The target is a Cupin 2 conserved barrel domain protein from Actinomycetes. The site lies mainly on its β-strands, with neighbouring loops and a stretch of helix at the edges. The binder is a 64-residue minibinder with three helices.

Target sequence: MPTTPMKSLHELGQELVTRAHEASSGRAAATLNADHRSLKQLVLALRAGSALSEHENPGQATLQLLSGTATVSTAEMTWHGSAGDYLVIPDRKHDLRAVSDAVVMLTFVKDANRPEPPAAADLRSDT

Starting binder: MNYWERFTEEFFDILDENPNSWAEQIFESELEQLRKEARGNPELQRIYRRARRRFRRYLRRRAQ

Backbone model:
């Protein structure tokens, strides 16, 4: 199967904002990277005033703000962001709050030193 | 592969590497959306039940 067509993050973000407004959580997301690679990305829309709370960041992750405005906070600090801003997600408890309708791309890294999981057949079945 | 099957498969890769992260809250929200879309759709109902069962198993495993 073709695995990586070109995608407009702008158009995806617009669709996700619409879905976030319809969702009771105030958020909607889509994954990128359809293959089983170490780089995992998702695009997340938050309606204004919606938030994600977090207990910890167990890995290496980044946030790119694609549209709108948002804050990222820890117990000690708050960072304010707008479209085009980039943040390495802190390795301590933090939250994300949308100030306006906002779209972010979250990037996570699978541990490169960990052995690859068993063949996909073992991971596809849940019965 | 159906979009939701691919979505859940890829998302569990994220969850397994990032327990107790924002990914949990995001996935929970998307699972609810899948539940709504699955009404009247047997294929999506199977995908939903599988994803829900796997998410419950994940939650047990990530607990300390």
């Amino acid at each position: 199967m073709p695995t990586t067509p070109m995608k407009s993050l702008h158009e995806l973000g617009q669709e996700l904002v619409t879905r976030a407004h319809e969702a009771s959580s105030g958020r909607a997301a889509a994954t990128l990277n359809a293959d089983h690679r170490s780089l995992k990305q998702l695009v997340l829309a938050l309606r204004a005033g919606s938030a994600l709370s977090e207990h910890e960041n167990p890995g290496q992750a980044t946030l790119q703000l694609l549209s709108g405005t948002a804050t990222v906070s820890t117990a000690e600090m708050t960072w304010h962001g707008s479209a085009g801003d980039y943040l390495v997600i802190p390795d301590r408890k933090h939250d994300l709050r949308a100030v306006s309708d906002a779209v972010v791309m979250l990037t996570f890294v699978k541990d490169a030193n960990r052995p690859e999981p068993p063949a996909a057949a073992d991971l596809r079945s849940d019965t | 592969m159906n979009y939701w099957e691919r979505f859940t498969e890829e998302f569990f890769d994220i969850l397994d590497e990032n327990p107790n992260s924002w990914a949990e809250q995001i996935f929970e929200s998307e699972l609810e959306q899948l539940r709504k879309e699955a009404r009247g759709n047997p294929e999506l109902q199977r995908i939903y039940r599988r994803a829900r069962r796997r998410f419950r198993r994940y939650l047990r495993r990530r607990a300390q």

Every structure here is a computed model, and every verdict on binding comes from a prediction about the interface rather than a measurement.

In the starting design, F7, F11 and I14 on the binder's first helix cover a patch that includes the target's T31, L42 and F108. On the second helix, binder W22 sits among the target's L52, L63, I89, H94, L96 and L106, binder I26 meets target L44 and L52, and binder E30 forms a salt bridge with target R19. Substitutions always refer to the binder, and each mutant is compared with its parent, the best design up to that point.

Checked in silico, N20L with Q25R looks like a wash. In the loop after the first helix, binder N20 only grazes the target's H55 and E56, while leucine rests against target P58 and F108. On the second helix, binder Q25 lies against target L52 and hydrogen-bonds to the backbone of target S53. Arginine gives that up and brings a positive charge near the target's R27. A nonpolar gain may be offsetting a polar loss, though the pair cannot be separated here. Neither substitution is kept.

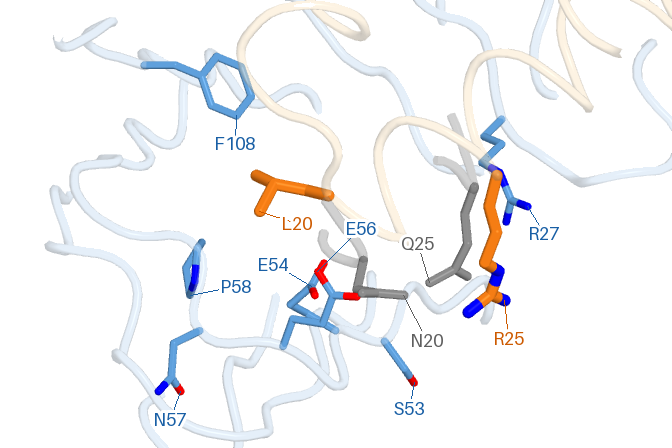
N20L and Q25R near target R27, S53, P58 and F108, with old side chains in gray, new ones in orange and target residues in blue. Dashes in these pictures mark polar contacts in a single prediction; the description keeps to bonds found in a majority of the models.

The R50H mutant will presumably bind on par with the parent. Position 50 is on the binder's third helix, and neither arginine nor histidine makes lasting contact with the target, which probably explains the indifference. The parent stays.

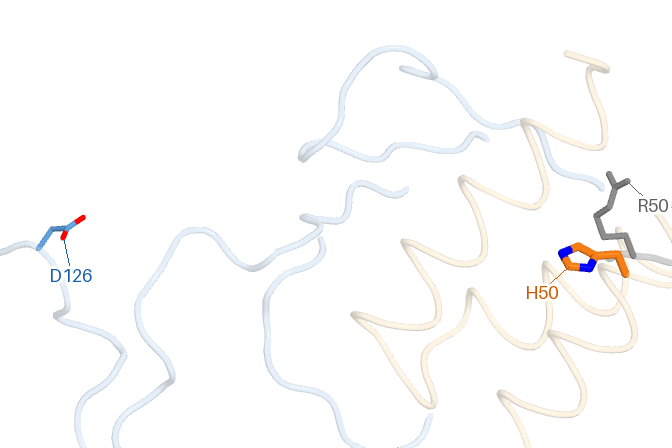
R50H, shown with target D126.

For Q33E, the predicted call is enhanced binding. Binder Q33, on the second helix, has no stable partner on the target, whereas glutamate settles against target A23. Binder S29 meanwhile loses some contact with target R27. So small a change in contacts does not fully explain the gain. The added negative charge may suit a region that carries the target's R19 and R27, although no new salt bridge appears. Q33E becomes the parent.

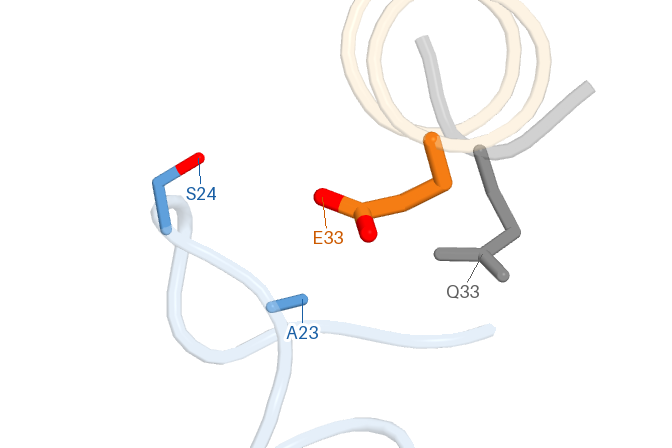
Q33E beside target A23 and S24.

With S29T, the modelled binder appears to hold the target less tightly. Binder S29, on the second helix, hydrogen-bonds to target R27, while threonine leans on target S25 without making that bond. Added contacts from binder F7 to target A30 and from binder E30 to target A29 do not compensate. Threonine retains a hydroxyl but branches close to the backbone, so it may be too bulky here and is less comfortable in a helix. Serine stays.

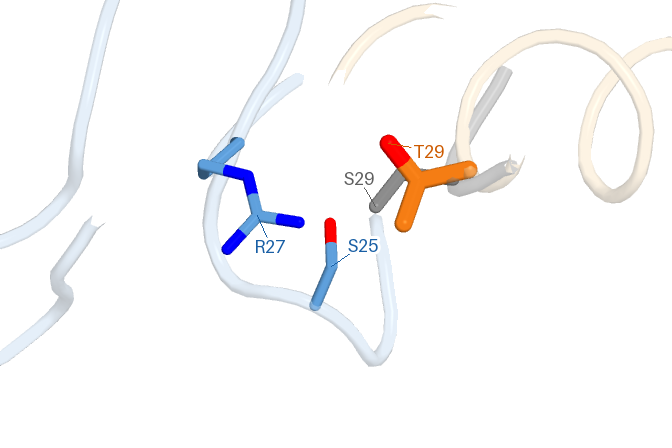
S29T next to target S25 and R27.

Grafting Q25D onto the parent leaves its predicted grip unchanged. Aspartate keeps glutamine's hydrogen bond to the backbone of target S53 and trades contact with target L52 for further bonds to target S53 and H55, while its own backbone bonds to target R27. Binder S21 and W22 also gain hydrogen bonds, though S21 leaves target P58. The richer network brings no net benefit, perhaps because partly burying a charge costs about what the bonds return. It is not adopted.

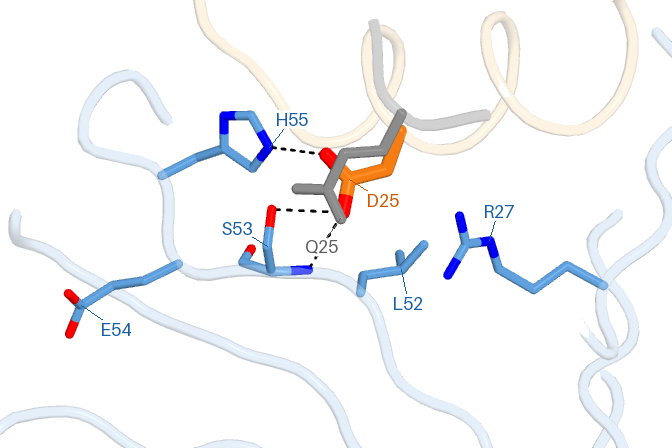
Q25D among target R27, L52, S53 and H55.

In silico, I26Y looks like a major downgrade. Binder I26, in the middle of the second helix, fits against the target's L42, L44 and L52. With tyrosine, no reliable binding arrangement emerges, so there are no new contacts to read. The likely problem is that a long, rigid ring with a polar tip cannot fit a leucine-lined space that suits isoleucine. The mutant is dropped.

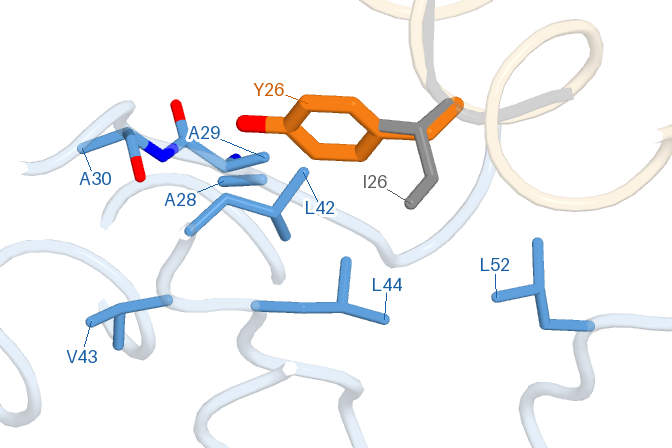
I26Y laid onto the parent's pose, with target L42, L44 and L52.

The I14W mutant is expected to bind more weakly than the parent. Isoleucine on the binder's first helix touches target K40, L42 and F108. Tryptophan keeps K40 and F108 but loses L42, and the binder shifts on the target. Binder E10 loses its hydrogen bond and contact with target T31, and binder N18 comes away from target F108. The indole seems to displace the helix instead of filling a gap, and isoleucine is retained.

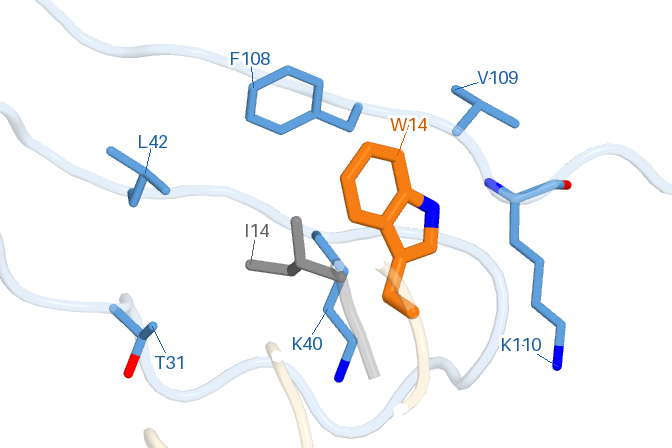
I14W with target T31, K40, L42 and F108.

R62M is predicted to do nothing to binding. This position, near the end of the binder's third helix, has no consistent target partner as either arginine or methionine. Elsewhere, binder F7 gains contact with target A30 and binder S21 loses target P58, with no evident net effect. The parent is unchanged.

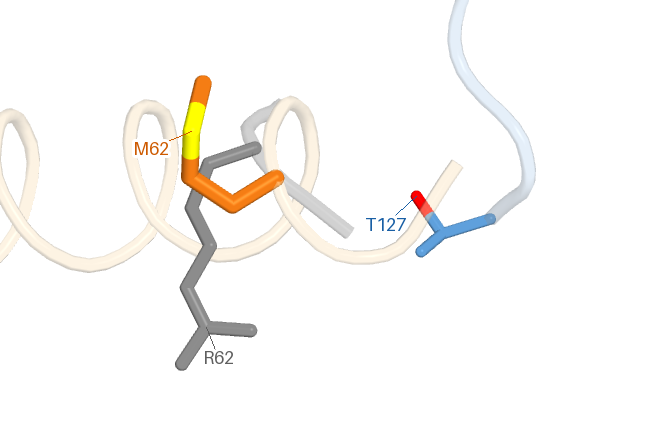
R62M, shown with target T127.

With Q25W, the binder appears to bind far less tightly in the prediction. Glutamine's contacts with target L52 and S53 give way to a complex that cannot be modelled with confidence. Aspartate is tolerated here, as is arginine alongside N20L, so glutamine itself is not essential. The broad, inflexible indole is probably what this edge of the site cannot accommodate. Glutamine stays.

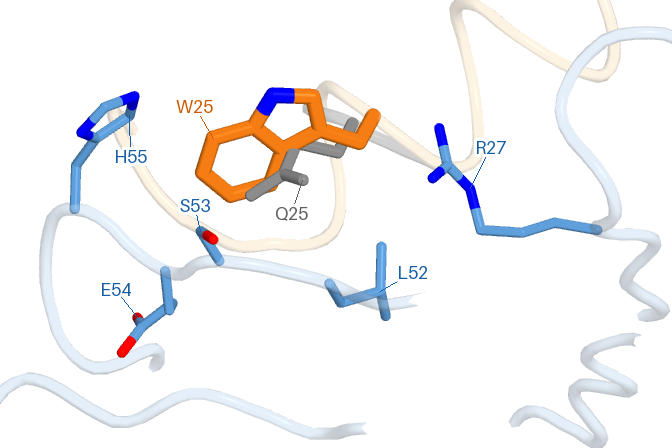
Q25W near target R27, L52, S53 and H55.

Putting E30K on the parent loosens its computed grip. Binder E30, on the second helix, pairs with target R19 and hydrogen-bonds to the backbone of target A29. The mutant still bonds to A29, but lysine now sets a positive charge beside R19, and binder E33 loses target A23. Contacts also shuffle around the binder's loop, where N18 gains a hydrogen bond to the backbone of target V109. Turning attraction into repulsion is the most plausible cost, and the substitution is discarded.

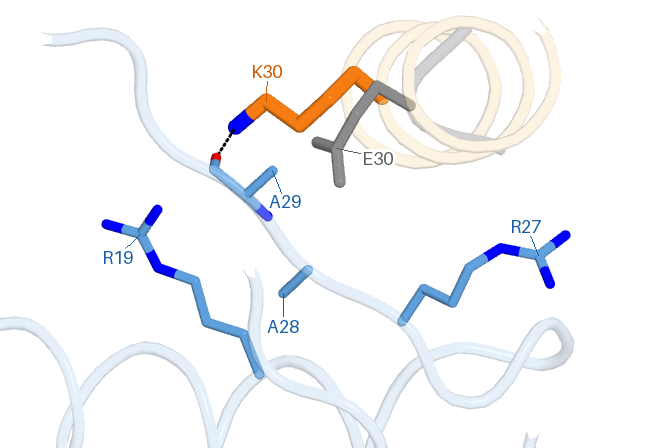
E30K with target R19, R27 and A29.

I26W comes out of the calculation as a severe downgrade. Like tyrosine, tryptophan replaces the fit against target L42, L44 and L52 with no trustworthy pose at all. Both aromatics failing suggests that size and shape are the constraint, and that tyrosine's hydroxyl was not the whole problem. Isoleucine remains.

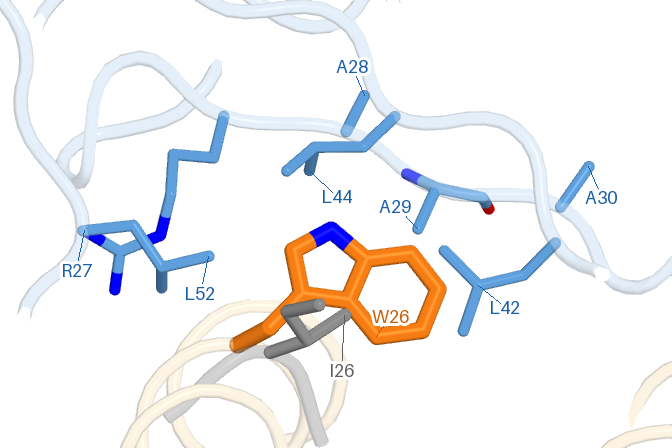
I26W superimposed on the parent's pose, with target L42, L44 and L52.

The N18F mutant will presumably bind much more strongly than the parent. Binder N18, in the loop between the first two helices, touches only target F108. Phenylalanine keeps that contact and extends to target K40, V109 and K110. An aromatic ring is well suited to lying against another ring and the hydrocarbon stems of lysines, and at this loop position it apparently has room. Nearby, binder N20 takes over contact with target P58 from binder S21, which now hydrogen-bonds to target S53 and E54. N18F joins Q33E in the parent.

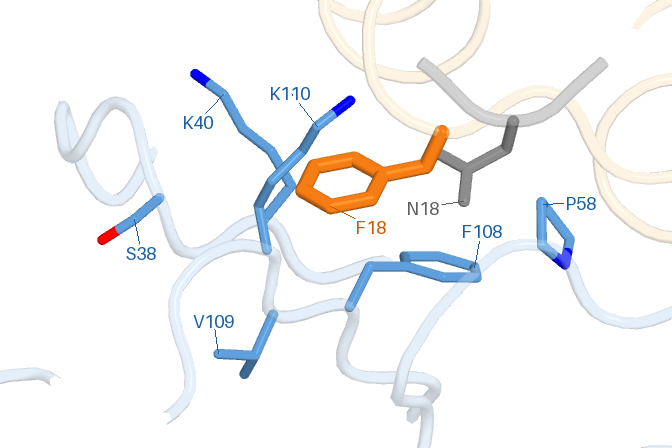
N18F with target K40, F108, V109 and K110.

For S29V, the prediction is sharply reduced binding. In this parent, binder S29 hydrogen-bonds to target S25 and R27, whereas valine merely presses on S25. The losses spread along the binder: F11 leaves target T31, N20 leaves target P58, and S21 loses its bond to the backbone of target S53. Valine shares threonine's branched shape, which strengthens the inference that bulk here disturbs how the helix sits. It is not kept.

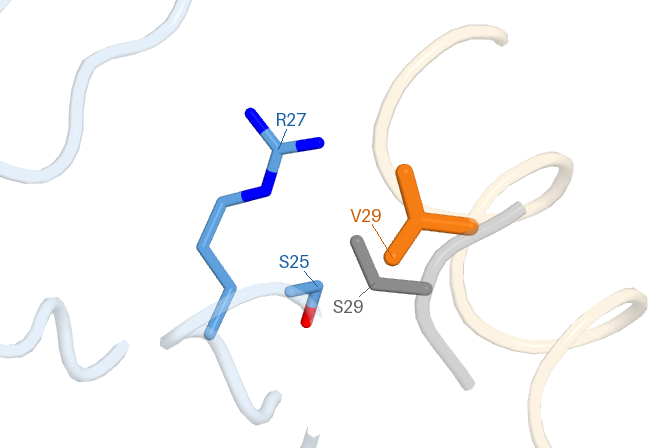
S29V next to target S25 and R27.

With E17S, the binder appears to hold the target just as tightly in the model. Binder E17, at the end of the first helix, lies against target K110 and forms a salt bridge with it. Serine gives this up and only brushes target K40, while binder D13 gains contact with that same K40. The bridge seems dispensable, as ion pairs at the watery rim of an interface often are. The parent keeps E17.

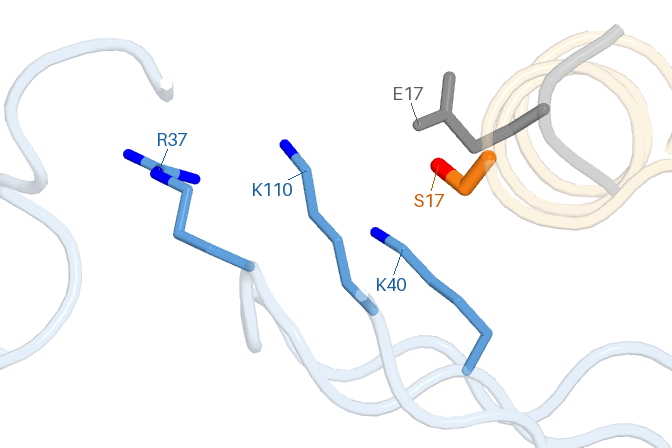
E17S near target K40 and K110.

Swapping in E32Q leaves the predicted grip where it was. Glutamate and glutamine at this second-helix position both just skim target S24, so the charge probably has little to act on. Binder K36 gains a hydrogen bond to target S24 and binder S21 loses some contact with target E54, without changing the verdict. The substitution is set aside.

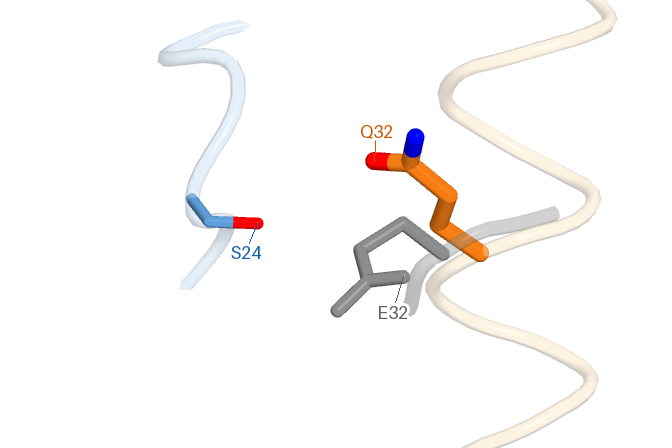
E32Q beside target S24.

Checked computationally, E30Q with K36R looks like a large downgrade. Glutamine at binder position 30 still touches target A28, but loses the salt bridge with target R19 and bonds to the backbone of target R27 instead of A29. Further along the helix, arginine at 36 is as marginal as lysine was, grazing target A23 and S24. Binder S29 also loses its bond to target S25. The missing bridge is the natural suspect given E30K, but K36R is not tested alone and may share the blame. Both are dropped.

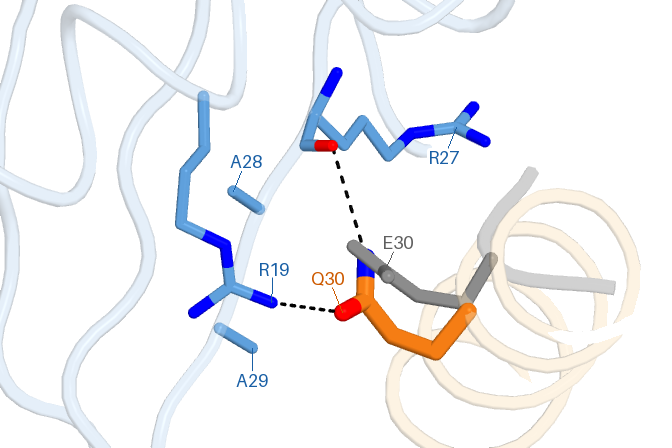
E30Q with target R19, R27, A28 and A29.

The mutant carrying E17S and S29G is expected to bind more strongly than the parent. Serine at 17 again forfeits the bridge to target K110. Glycine at 29 gives up the hydrogen bonds to target S25 and R27, and hardly reaches S25. In exchange, the backbone of binder Q25 bonds to target R27 and binder K36 bonds to target S24, while binder S21 and W22 shed some contact with target E54 and S53. Since E17S alone is neutral on the same parent, the gain points to S29G, at least in this pairing. Together with the threonine and valine results, this suggests that clearance at 29 matters more than serine's hydrogen bonds. Both substitutions are carried forward.

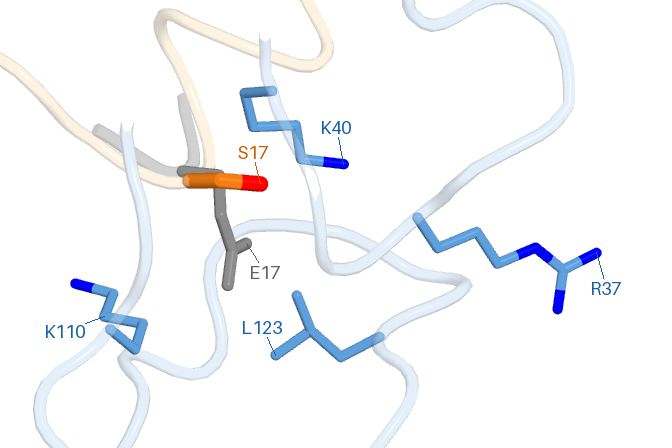
E17S with target R37, K40 and K110.

E24D is predicted to make no difference to binding. Although it sits on the binder's second helix, position 24 does not engage the target with either acid, and shortening the side chain preserves the charge. The parent stays.

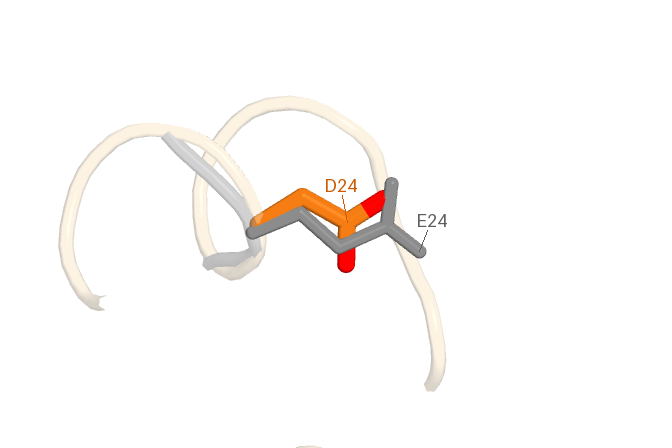
E24D, with no target residue near enough to be drawn.

With L15M, the modelled binder appears to bind less tightly. Neither leucine nor methionine at this first-helix position holds any contact with the target, so the interface does not explain the loss. An effect on the binder's own packing is possible but unconfirmed. Leucine is retained.

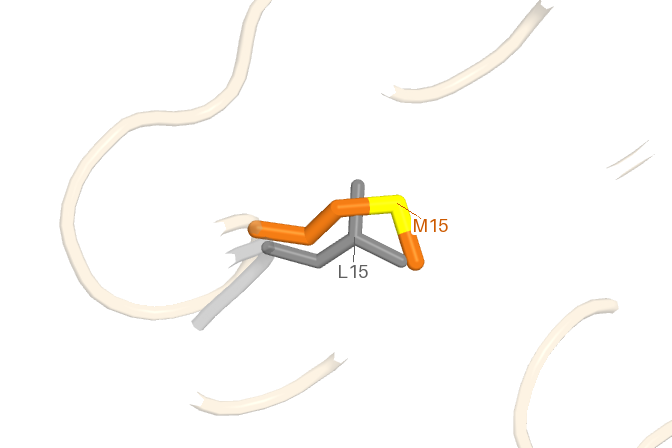
L15M, with no target residue close enough to show.

The best design overall carries E17S, N18F, S29G and Q33E. It is predicted to bind far better than the start, with a confidently modelled interface.

Final binder: MNYWERFTEEFFDILDSFPNSWAEQIFEGELEELRKEARGNPELQRIYRRARRRFRRYLRRRAQ

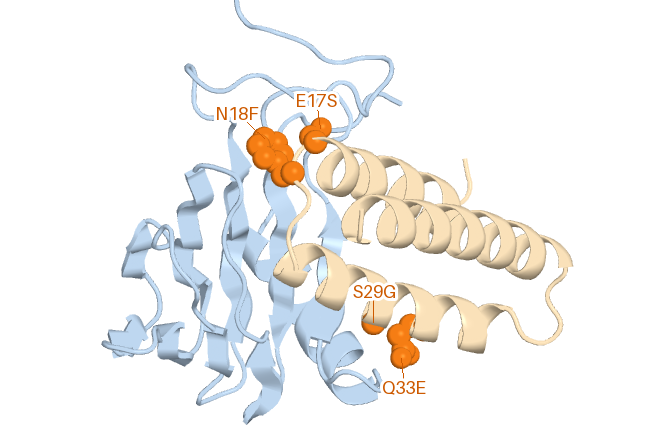
The final complex, with the target in pale blue, the binder in pale orange and the side chains that differ from the start as orange spheres.

For this target, the predictions favor a closely fitted nonpolar centre. Binder F7 and F11 cover the target's A30, T31 and L42, and binder W22 occupies the pocket around target L52, L63, I89, H94, L96 and L106, though these positions are not tested by substitution. Binder positions 14 and 26 do best with compact isoleucine against the target's leucines. The place where a new aromatic pays is loop position 18, where phenylalanine against target K40, F108, V109 and K110 gives the largest predicted gain.

Along the second helix, the models prefer a polar residue such as glutamine or aspartate at 25, facing target S53, and as little side chain as possible at 29. They also favor glutamate at 30 to pair with target R19, and glutamate at 33 beside target A23. The substitutions tried at binder positions 17, 24, 32, 50 and 62 have little predicted effect on their own. The changes to avoid are large aromatics at 14, 25 or 26, β-branched residues at 29, reversing or probably even removing the charge at 30, and methionine in place of L15.